The target is a factor H binding protein domain-containing protein from Pasteurellaceae.

Target sequence: MKLFKLSLLTLSIGLLAACGSGGGSGDSSVPAGNNSSVNGNPTTDVSVKTDTKSIDLVAEQYKEQVKEAKRIQLADGTELELIDYPVGVVQKDVADGKVKGINLPYSVVGAWLPNNVKVDKEGVVIDPRVDQEDFDIFGLSTTKDQIPVSGVAQYNGYSLGAIASGKLQLNVDFGNKTVDGKLYERKFDNGQNLPDIILTKGVITQGAENIKEKDVMAFGGVATYKGVNGIYSGAFMGPNAEEVVGAVGSEEHGIYEAFAGQRGDIKQ

Starting nanobody, numbered sequentially along the chain: QLQLVESGGGLVQAGGSLRLSCTASGSRRYMGWFRQGPGKEREFVAYINVRNGRTYYADSVKGRFTISRDNAKNTLYLQMNSLKSEDTAVYYCAAALFNFFINAVWGKGTRVTVSS

Predicted complex (target, then binder):
Amino acid sequence: MKLFKLSLLTLSIGLLAACGSGGGSGDSSVPAGNNSSVNGNPTTDVSVKTDTKSIDLVAEQYKEQVKEAKRIQLADGTELELIDYPVGVVQKDVADGKVKGINLPYSVVGAWLPNNVKVDKEGVVIDPRVDQEDFDIFGLSTTKDQIPVSGVAQYNGYSLGAIASGKLQLNVDFGNKTVDGKLYERKFDNGQNLPDIILTKGVITQGAENIKEKDVMAFGGVATYKGVNGIYSGAFMGPNAEEVVGAVGSEEHGIYEAFAGQRGDIKQ
Amino acid sequence: QLQLVESGGGLVQAGGSLRLSCTASGSRRYMGWFRQGPGKEREFVAYINVRNGRTYYADSVKGRFTISRDNAKNTLYLQMNSLKSEDTAVYYCAAALFNFFINAVWGKGTRVTVSS
């Protein structure tokens, strides 16, 4: 994990490296995705230049804050400028593995993942090099003053673990302050299908802890996988809650997966 | 239902040392210490990634405090050296899925008083 110590201020702007706040438009006009969904989770190797940049989906007034909030420095001193890469799964080969993440306009969640991860017969990661929960979140967090106070919306996106990937669907009721959803179409790297992880009804709450950032709007609840309970937690990102980022964990099954998604229209 | 219980707080002279413990009934990826001084908001002190052992400290405690964990006992420690009056606070143990401790589980706290 790299230092993201940034000299930031608190004015609804991201503080301390990882997260910030502000306003802006999150409506990317939902990438139609018809052709891109043929590839499943769109994946970009960040060693290759692309014409599509996630920063172009950020409202102009927040671009500088997002550039600062999404600066990622790797252990070898390399800096990643994920603002220059498309929405979707991103990766970069490093000395003994990969850095992988889910890149969204206002946020990114990422992790280091070694090559040739060892698993048992149940698909549980048993490789001591893998930190199954070593996910970091970067970006501009949604504040209490920015989160919608009514309406419902669905977030859609991706999920990512050490050897598994899938999709996210999260339903949010801003008026009742509830969430629910699933990680679905999950697969091992070898293509083998995995069961859904269910994000049971949970709640939206203000992040009460003034740890790295103030006024972070969060959510969480009980997750279930193969009949066993775990937990999920996440945050709203972007000045109009355009995005969610989070993770699910179940130590009993050795399941730890990050997820991130973009908001559809808010329906009143 | 993860539960966290802190212990080891007390009265100590400035310049002295104290070791806090947090016994946990389980774990999350990130476990940490926070503190709330008189009339102040709760603030970050230190955290550890329980799987890879990486640690992180607030600038105000770097070089003086050390966070560590005994995985076999599910016990988190905070070694506090070179204590200052401004370290006086209730210290809380916390556990979360993320290193910014959203939706964390919290202990009830243990009081540390540093006298001049």

None of these binders has been made or assayed; all structures and effects on binding are predictions.

The first round mutates binder leucine 97 to asparagine and asparagine 103 to glycine, which is predicted to leave a poorer binder than the starting design. Leu97 rests against target Ile231 and Tyr232, while Asn103 hydrogen-bonds to the backbone of target Phe219. The variant cannot be placed reliably, but making one side chain polar and removing the other plausibly weakens both attachments. The starting design remains the incumbent.

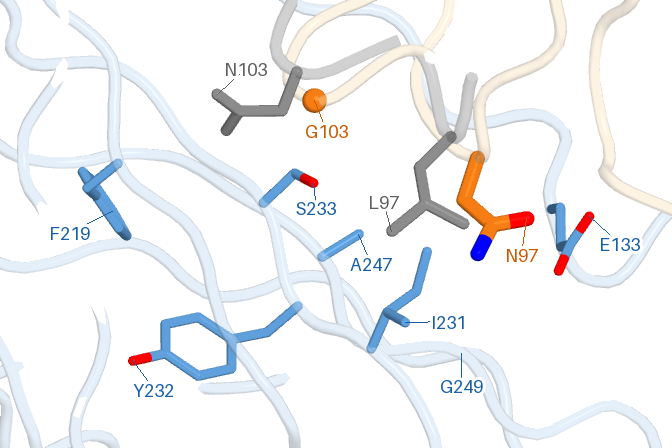
Leucine 97 to asparagine and asparagine 103 to glycine are overlaid on the earlier pose, with old side chains gray, new ones orange, and target residues including Phe219 and Ile231 blue. In every panel, a dashed line is a polar contact in that particular model; some don't hold up in repeat predictions, and the text doesn't count them.

Round two changes arginine 51 to asparagine and tyrosine 56 to aspartate, and the computed verdict is stabilizing for binding. Asn51 lies against target Asp131, as arginine does, and neither residue at 56 holds a lasting contact. The binder shifts, gaining a hydrogen bond from its Leu97 backbone to target Tyr256 and losing the packing of its Arg29 against target Glu133. Contacts at the mutated positions do not explain the gain. Both mutations are carried forward.

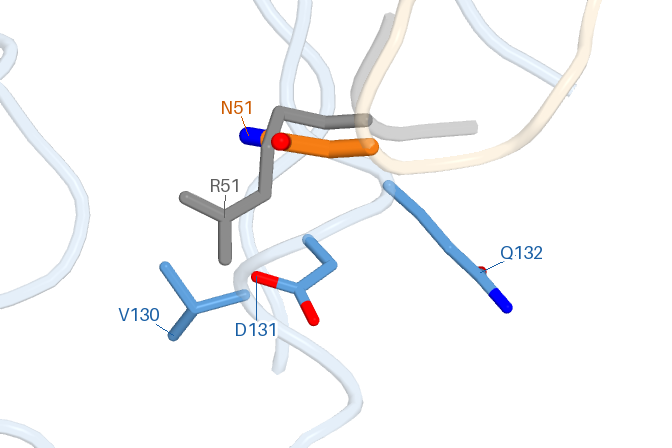
Arginine 51 to asparagine is shown beside target Val130, Asp131 and Gln132.

In round three, the variant with asparagine 51 to arginine and phenylalanine 98 to arginine is predicted to perform far worse than the incumbent. Asn51 contacts target Asp131, and Phe98 nestles among target Ile137, Ser233, Gly246 and Ala247. No dependable pose emerges afterward. That largely nonpolar patch probably accommodates a charge poorly, although the two effects are not separated.

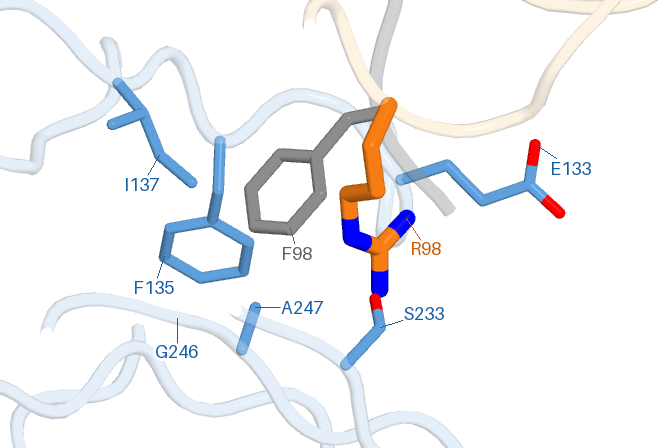
Phenylalanine 98 to arginine is shown with target Ile137, Ser233, Gly246 and Ala247.

Round four pairs asparagine 51 to glycine with leucine 97 to asparagine, and modelled affinity declines relative to the incumbent. Gly51 only grazes target Asp131 and Gln132. Asn97 keeps the backbone bond to target Tyr256 and adds one to the backbone of Ile231, but loses leucine's packing against Ile231, Tyr232 and Val248. The extra bond apparently cannot repay the packing lost at both positions.

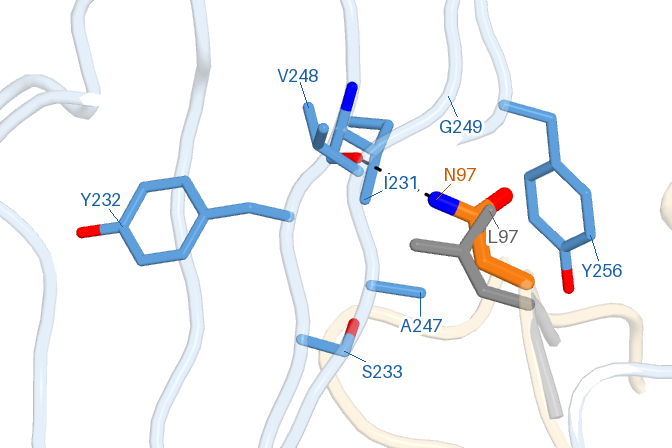
Leucine 97 to asparagine is shown with target Ile231, Tyr232, Val248 and Tyr256.

Under round five's mutations, phenylalanine 101 to histidine and isoleucine 102 to threonine, predicted affinity goes down sharply. Phe101 merely brushes the target loop from Glu209 to Ile211, whereas Ile102 sits on target strand residues Ala218, Gly234 and Ala235. The new arrangement is uncertain, but both replacements are more polar, and those small strand residues may offer a hydroxyl little in exchange for water.

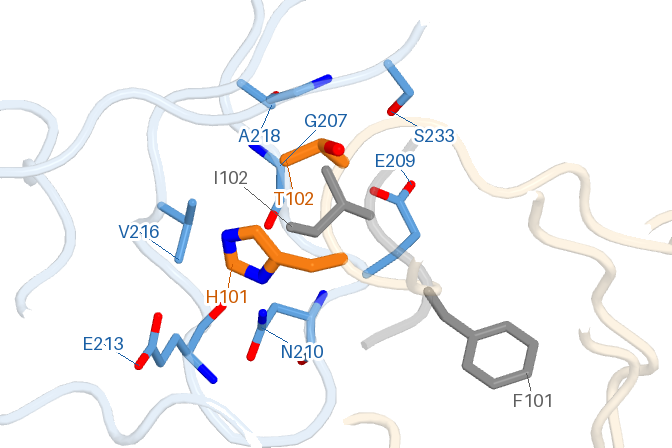
Phenylalanine 101 to histidine and isoleucine 102 to threonine are overlaid on the earlier pose near target Glu209 and Ala218.

Round six introduces leucine 97 to threonine and alanine 104 to histidine, and expected affinity decreases greatly. In the incumbent, Leu97 covers target Ile231, Tyr232 and Val248, and Ala104 just reaches target Glu209. Threonine may be too short and histidine too bulky, though the variant has no trustworthy pose to confirm either idea.

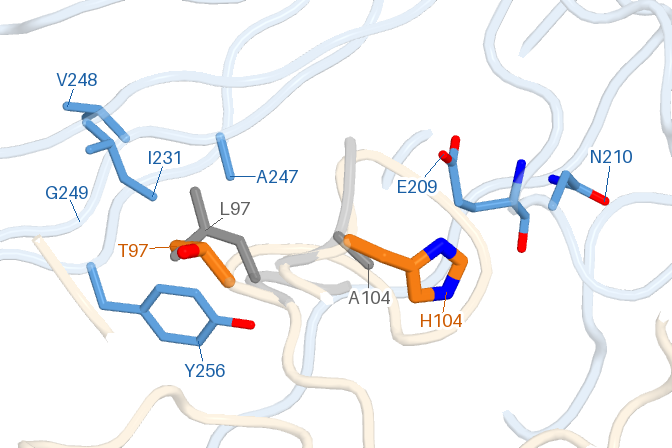
Leucine 97 to threonine and alanine 104 to histidine are overlaid on the earlier pose near target Ile231, Val248 and Glu209.

In round seven, tyrosine 30 to valine and phenylalanine 98 to serine are predicted to make a poorer binder than the incumbent. Tyr30 packs against and hydrogen-bonds to target Asp134, while Val30 finds no steady partner. Ser98 only skims target Phe135 and Ile137, giving up the ring's packing. The binder repositions, gaining contacts that include a salt bridge from its Arg42 to target Glu209, but losing hydrogen bonds to target Glu133, Asp134 and Asp136. The new contacts seem insufficient compensation.

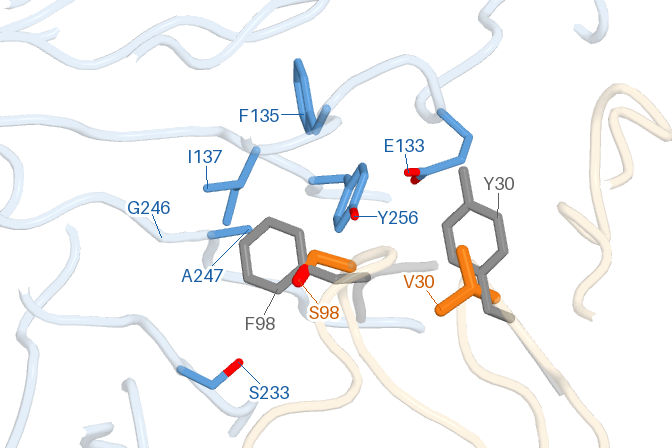
Tyrosine 30 to valine and phenylalanine 98 to serine are shown with target Phe135, Ile137 and Ala247.

Round eight combines leucine 97 to asparagine with asparagine 99 to proline, a change computed to be strongly destabilizing for binding. The incumbent's Leu97 packs around target Ile231, and its Asn99 hydrogen-bonds to target Asp136. The variant's contacts are unresolved. Proline cannot donate a hydrogen bond and restricts the backbone, which may compound the loss of leucine.

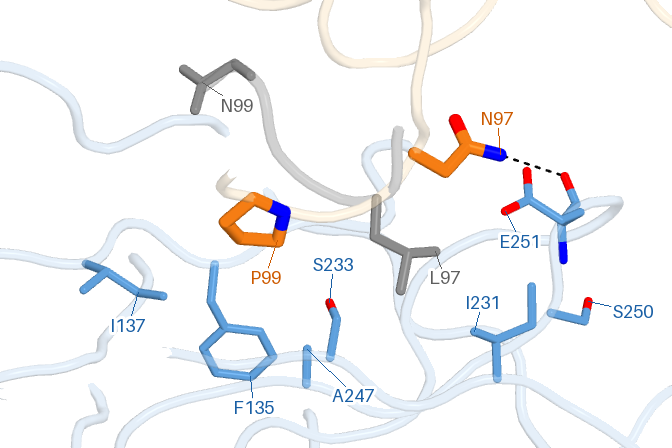
Leucine 97 to asparagine and asparagine 99 to proline are shown with target Phe135, Ile137 and Ile231.

With arginine 54 to phenylalanine and asparagine 99 to glycine, the round nine variant is expected to perform far worse than the incumbent. Arg54 forms a salt bridge with target Asp134, near the bond from binder Asn99 to target Asp136. No clear binding mode results, perhaps because neither replacement offers these carboxylates a polar side chain. The round two design still stands.

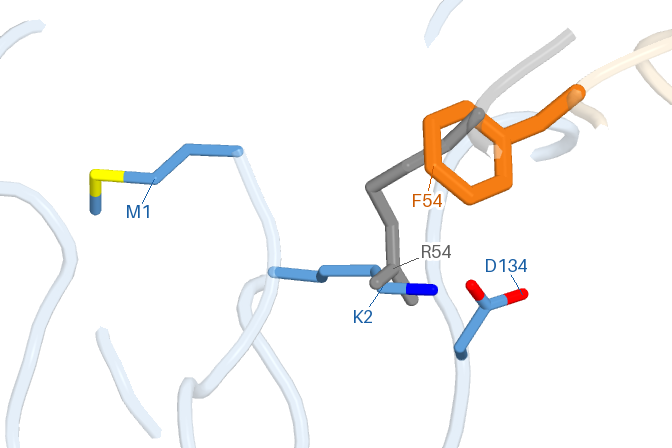
Arginine 54 to phenylalanine is shown with target Met1, Lys2 and Asp134.

Round ten changes phenylalanine 100 to methionine and isoleucine 102 to valine, and computed affinity improves greatly over the incumbent. Phe100 lies against target Leu6 and Ile137; Met100 instead reaches Ala235 and Met237. Val102 keeps target Ala218, trades Gly234 and Ala235 for Val216, and bonds through its backbone to Ser233. Elsewhere, binder Arg29 exchanges a hydrogen bond for a salt bridge with target Glu133, and binder Asn99 loses its bond to target Asp136. A flexible chain beside a smaller branched one may fit these strands more closely. Both mutations are kept.

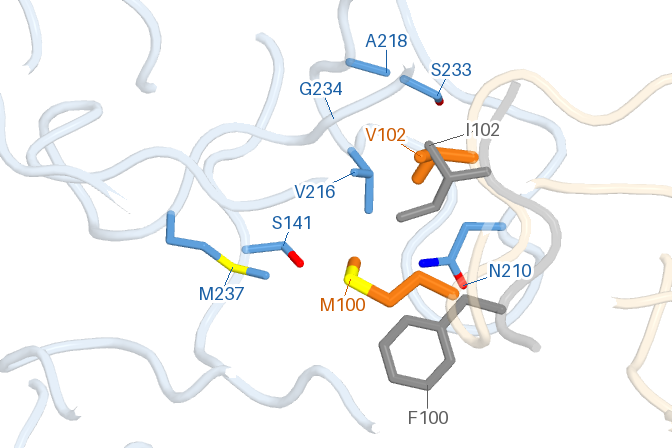
Phenylalanine 100 to methionine and isoleucine 102 to valine are shown with target Val216, Ala218, Ser233 and Met237.

Under asparagine 49 to lysine and aspartate 56 to tyrosine, in round eleven, predicted affinity goes up. Where Asn49 hydrogen-bonds to target Asp134, Lys49 forms salt bridges with Asp134 and Asp136 and bonds to the Phe135 backbone. Binder Asn51 gains a bond to the backbone of target Glu133, while binder Tyr30 loses its bond to target Asp134. The restored Tyr56 has no persistent contact. A long, positive side chain plausibly suits this acidic strand, though removing Asp56's negative charge could also help. This variant becomes the incumbent.

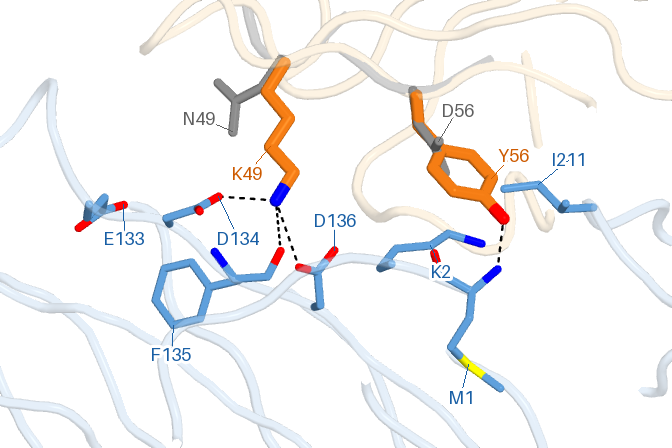
Asparagine 49 to lysine and aspartate 56 to tyrosine are shown with target Asp134, Phe135 and Asp136.

Round twelve makes tyrosine 47 to glutamate and phenylalanine 101 to histidine, and modelled affinity decreases steeply. Tyr47 leans on target Ile211, and Phe101 lightly touches Glu209 in the same target loop. The variant's placement is doubtful, but glutamate would be a poor partner for isoleucine, and histidine may add its own cost.

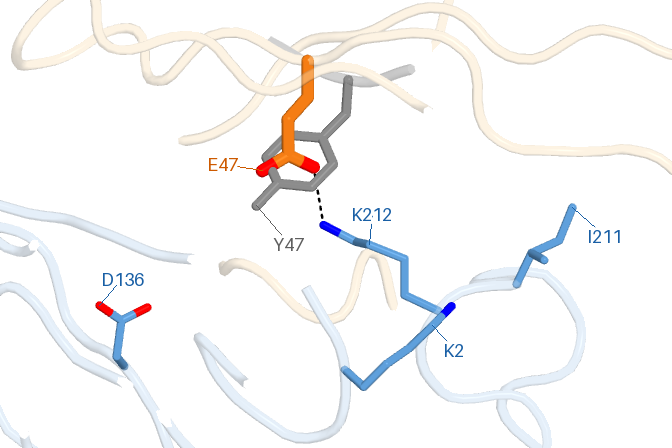
Tyrosine 47 to glutamate is shown with target Asp136, Ile211 and Lys212.

In round thirteen, tyrosine 30 to phenylalanine and leucine 97 to alanine are predicted to leave a much poorer binder. The incumbent's Tyr30 bonds to the backbone of target Phe135, and its Leu97 spans target Ile231, Tyr232, Ser233 and Ala247. Removing the hydroxyl and most of the leucine side chain probably undermines both contacts, although no reliable structure shows this.

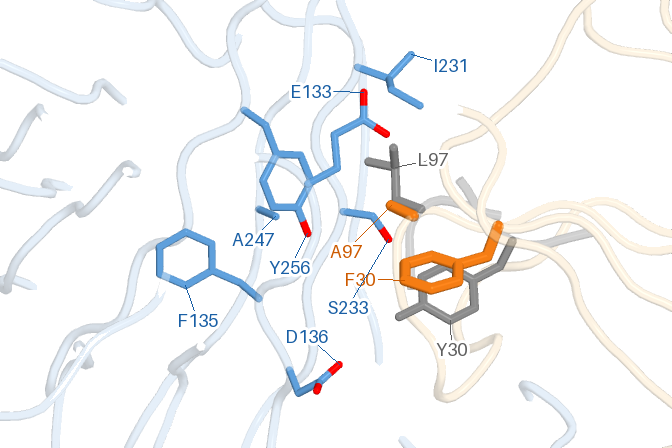
Tyrosine 30 to phenylalanine and leucine 97 to alanine are shown with target Phe135, Ile231 and Ala247.

Round fourteen changes asparagine 51 to glycine and asparagine 99 to serine, and the predicted effect on binding is strongly destabilizing. Asn51 bonds to the backbones of target Asp131 and Glu133, whereas Gly51 holds neither. Ser99 hydrogen-bonds to target Asp136 but lacks asparagine's packing on Asp136 and Ile137 and its bond to the Ile137 backbone. The pose moves, and despite some new contacts, binder Lys49 loses its links to target Phe135 and Asp136. Shortening both side chains appears to disturb the wider polar network, and neither mutation is kept.

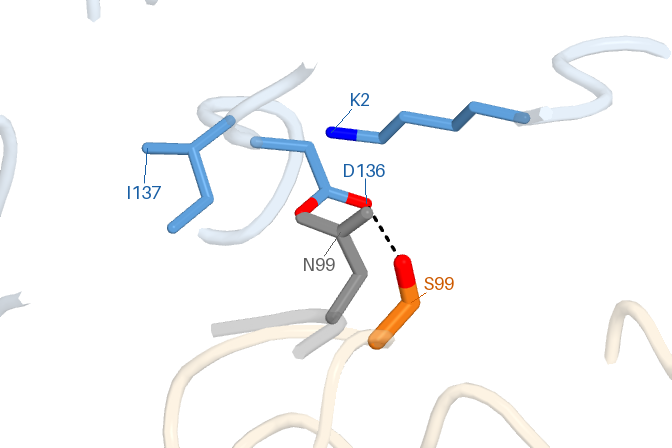
Asparagine 99 to serine is shown with target Asp136 and Ile137.

The best design is therefore that of round eleven, predicted to bind far better than the start, with a confidently modelled interface. It differs from the start by carrying Lys49, Asn51, Met100 and Val102.

Final sequence: QLQLVESGGGLVQAGGSLRLSCTASGSRRYMGWFRQGPGKEREFVAYIKVNNGRTYYADSVKGRFTISRDNAKNTLYLQMNSLKSEDTAVYYCAAALFNMFVNAVWGKGTRVTVSS

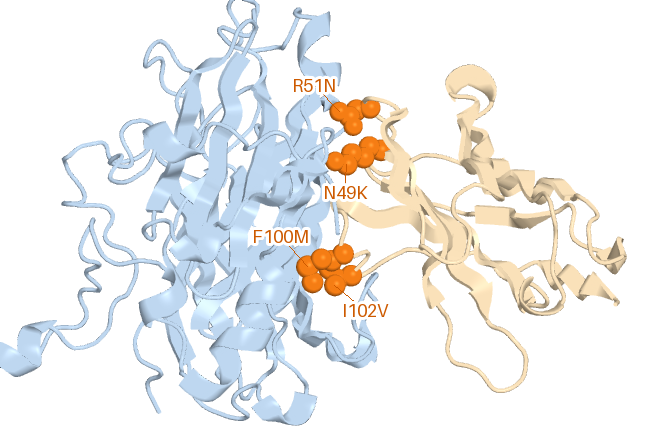
The final complex shows the target in pale blue and the binder in pale orange, with side chains that differ from the start as orange spheres.

The predictions favor a binder that serves two kinds of target surface. Along the acidic stretch from Asp131 to Asp136, they favor positive charges at binder positions 29, 49 and 54, supported by side chains that hydrogen-bond to the target backbone there or just beyond: Tyr30, Asn51, Asn52 and Asn99. Across the less polar strands, they favor hydrophobic binder residues of fitting size: leucine at 97, an aromatic ring at 98, and flexible methionine at 100 paired with compact valine at 102. Binder Asn103 adds a bond to the backbone of target Phe219, while binder Phe44 and Tyr47 cover target Ile211.

Because every mutation is tested with a partner, single-position preferences remain inferences. The computed pattern argues against polar, charged or much smaller residues at the packing positions, and against glycine, proline or other replacements that strip away hydrogen bonds and salt bridges.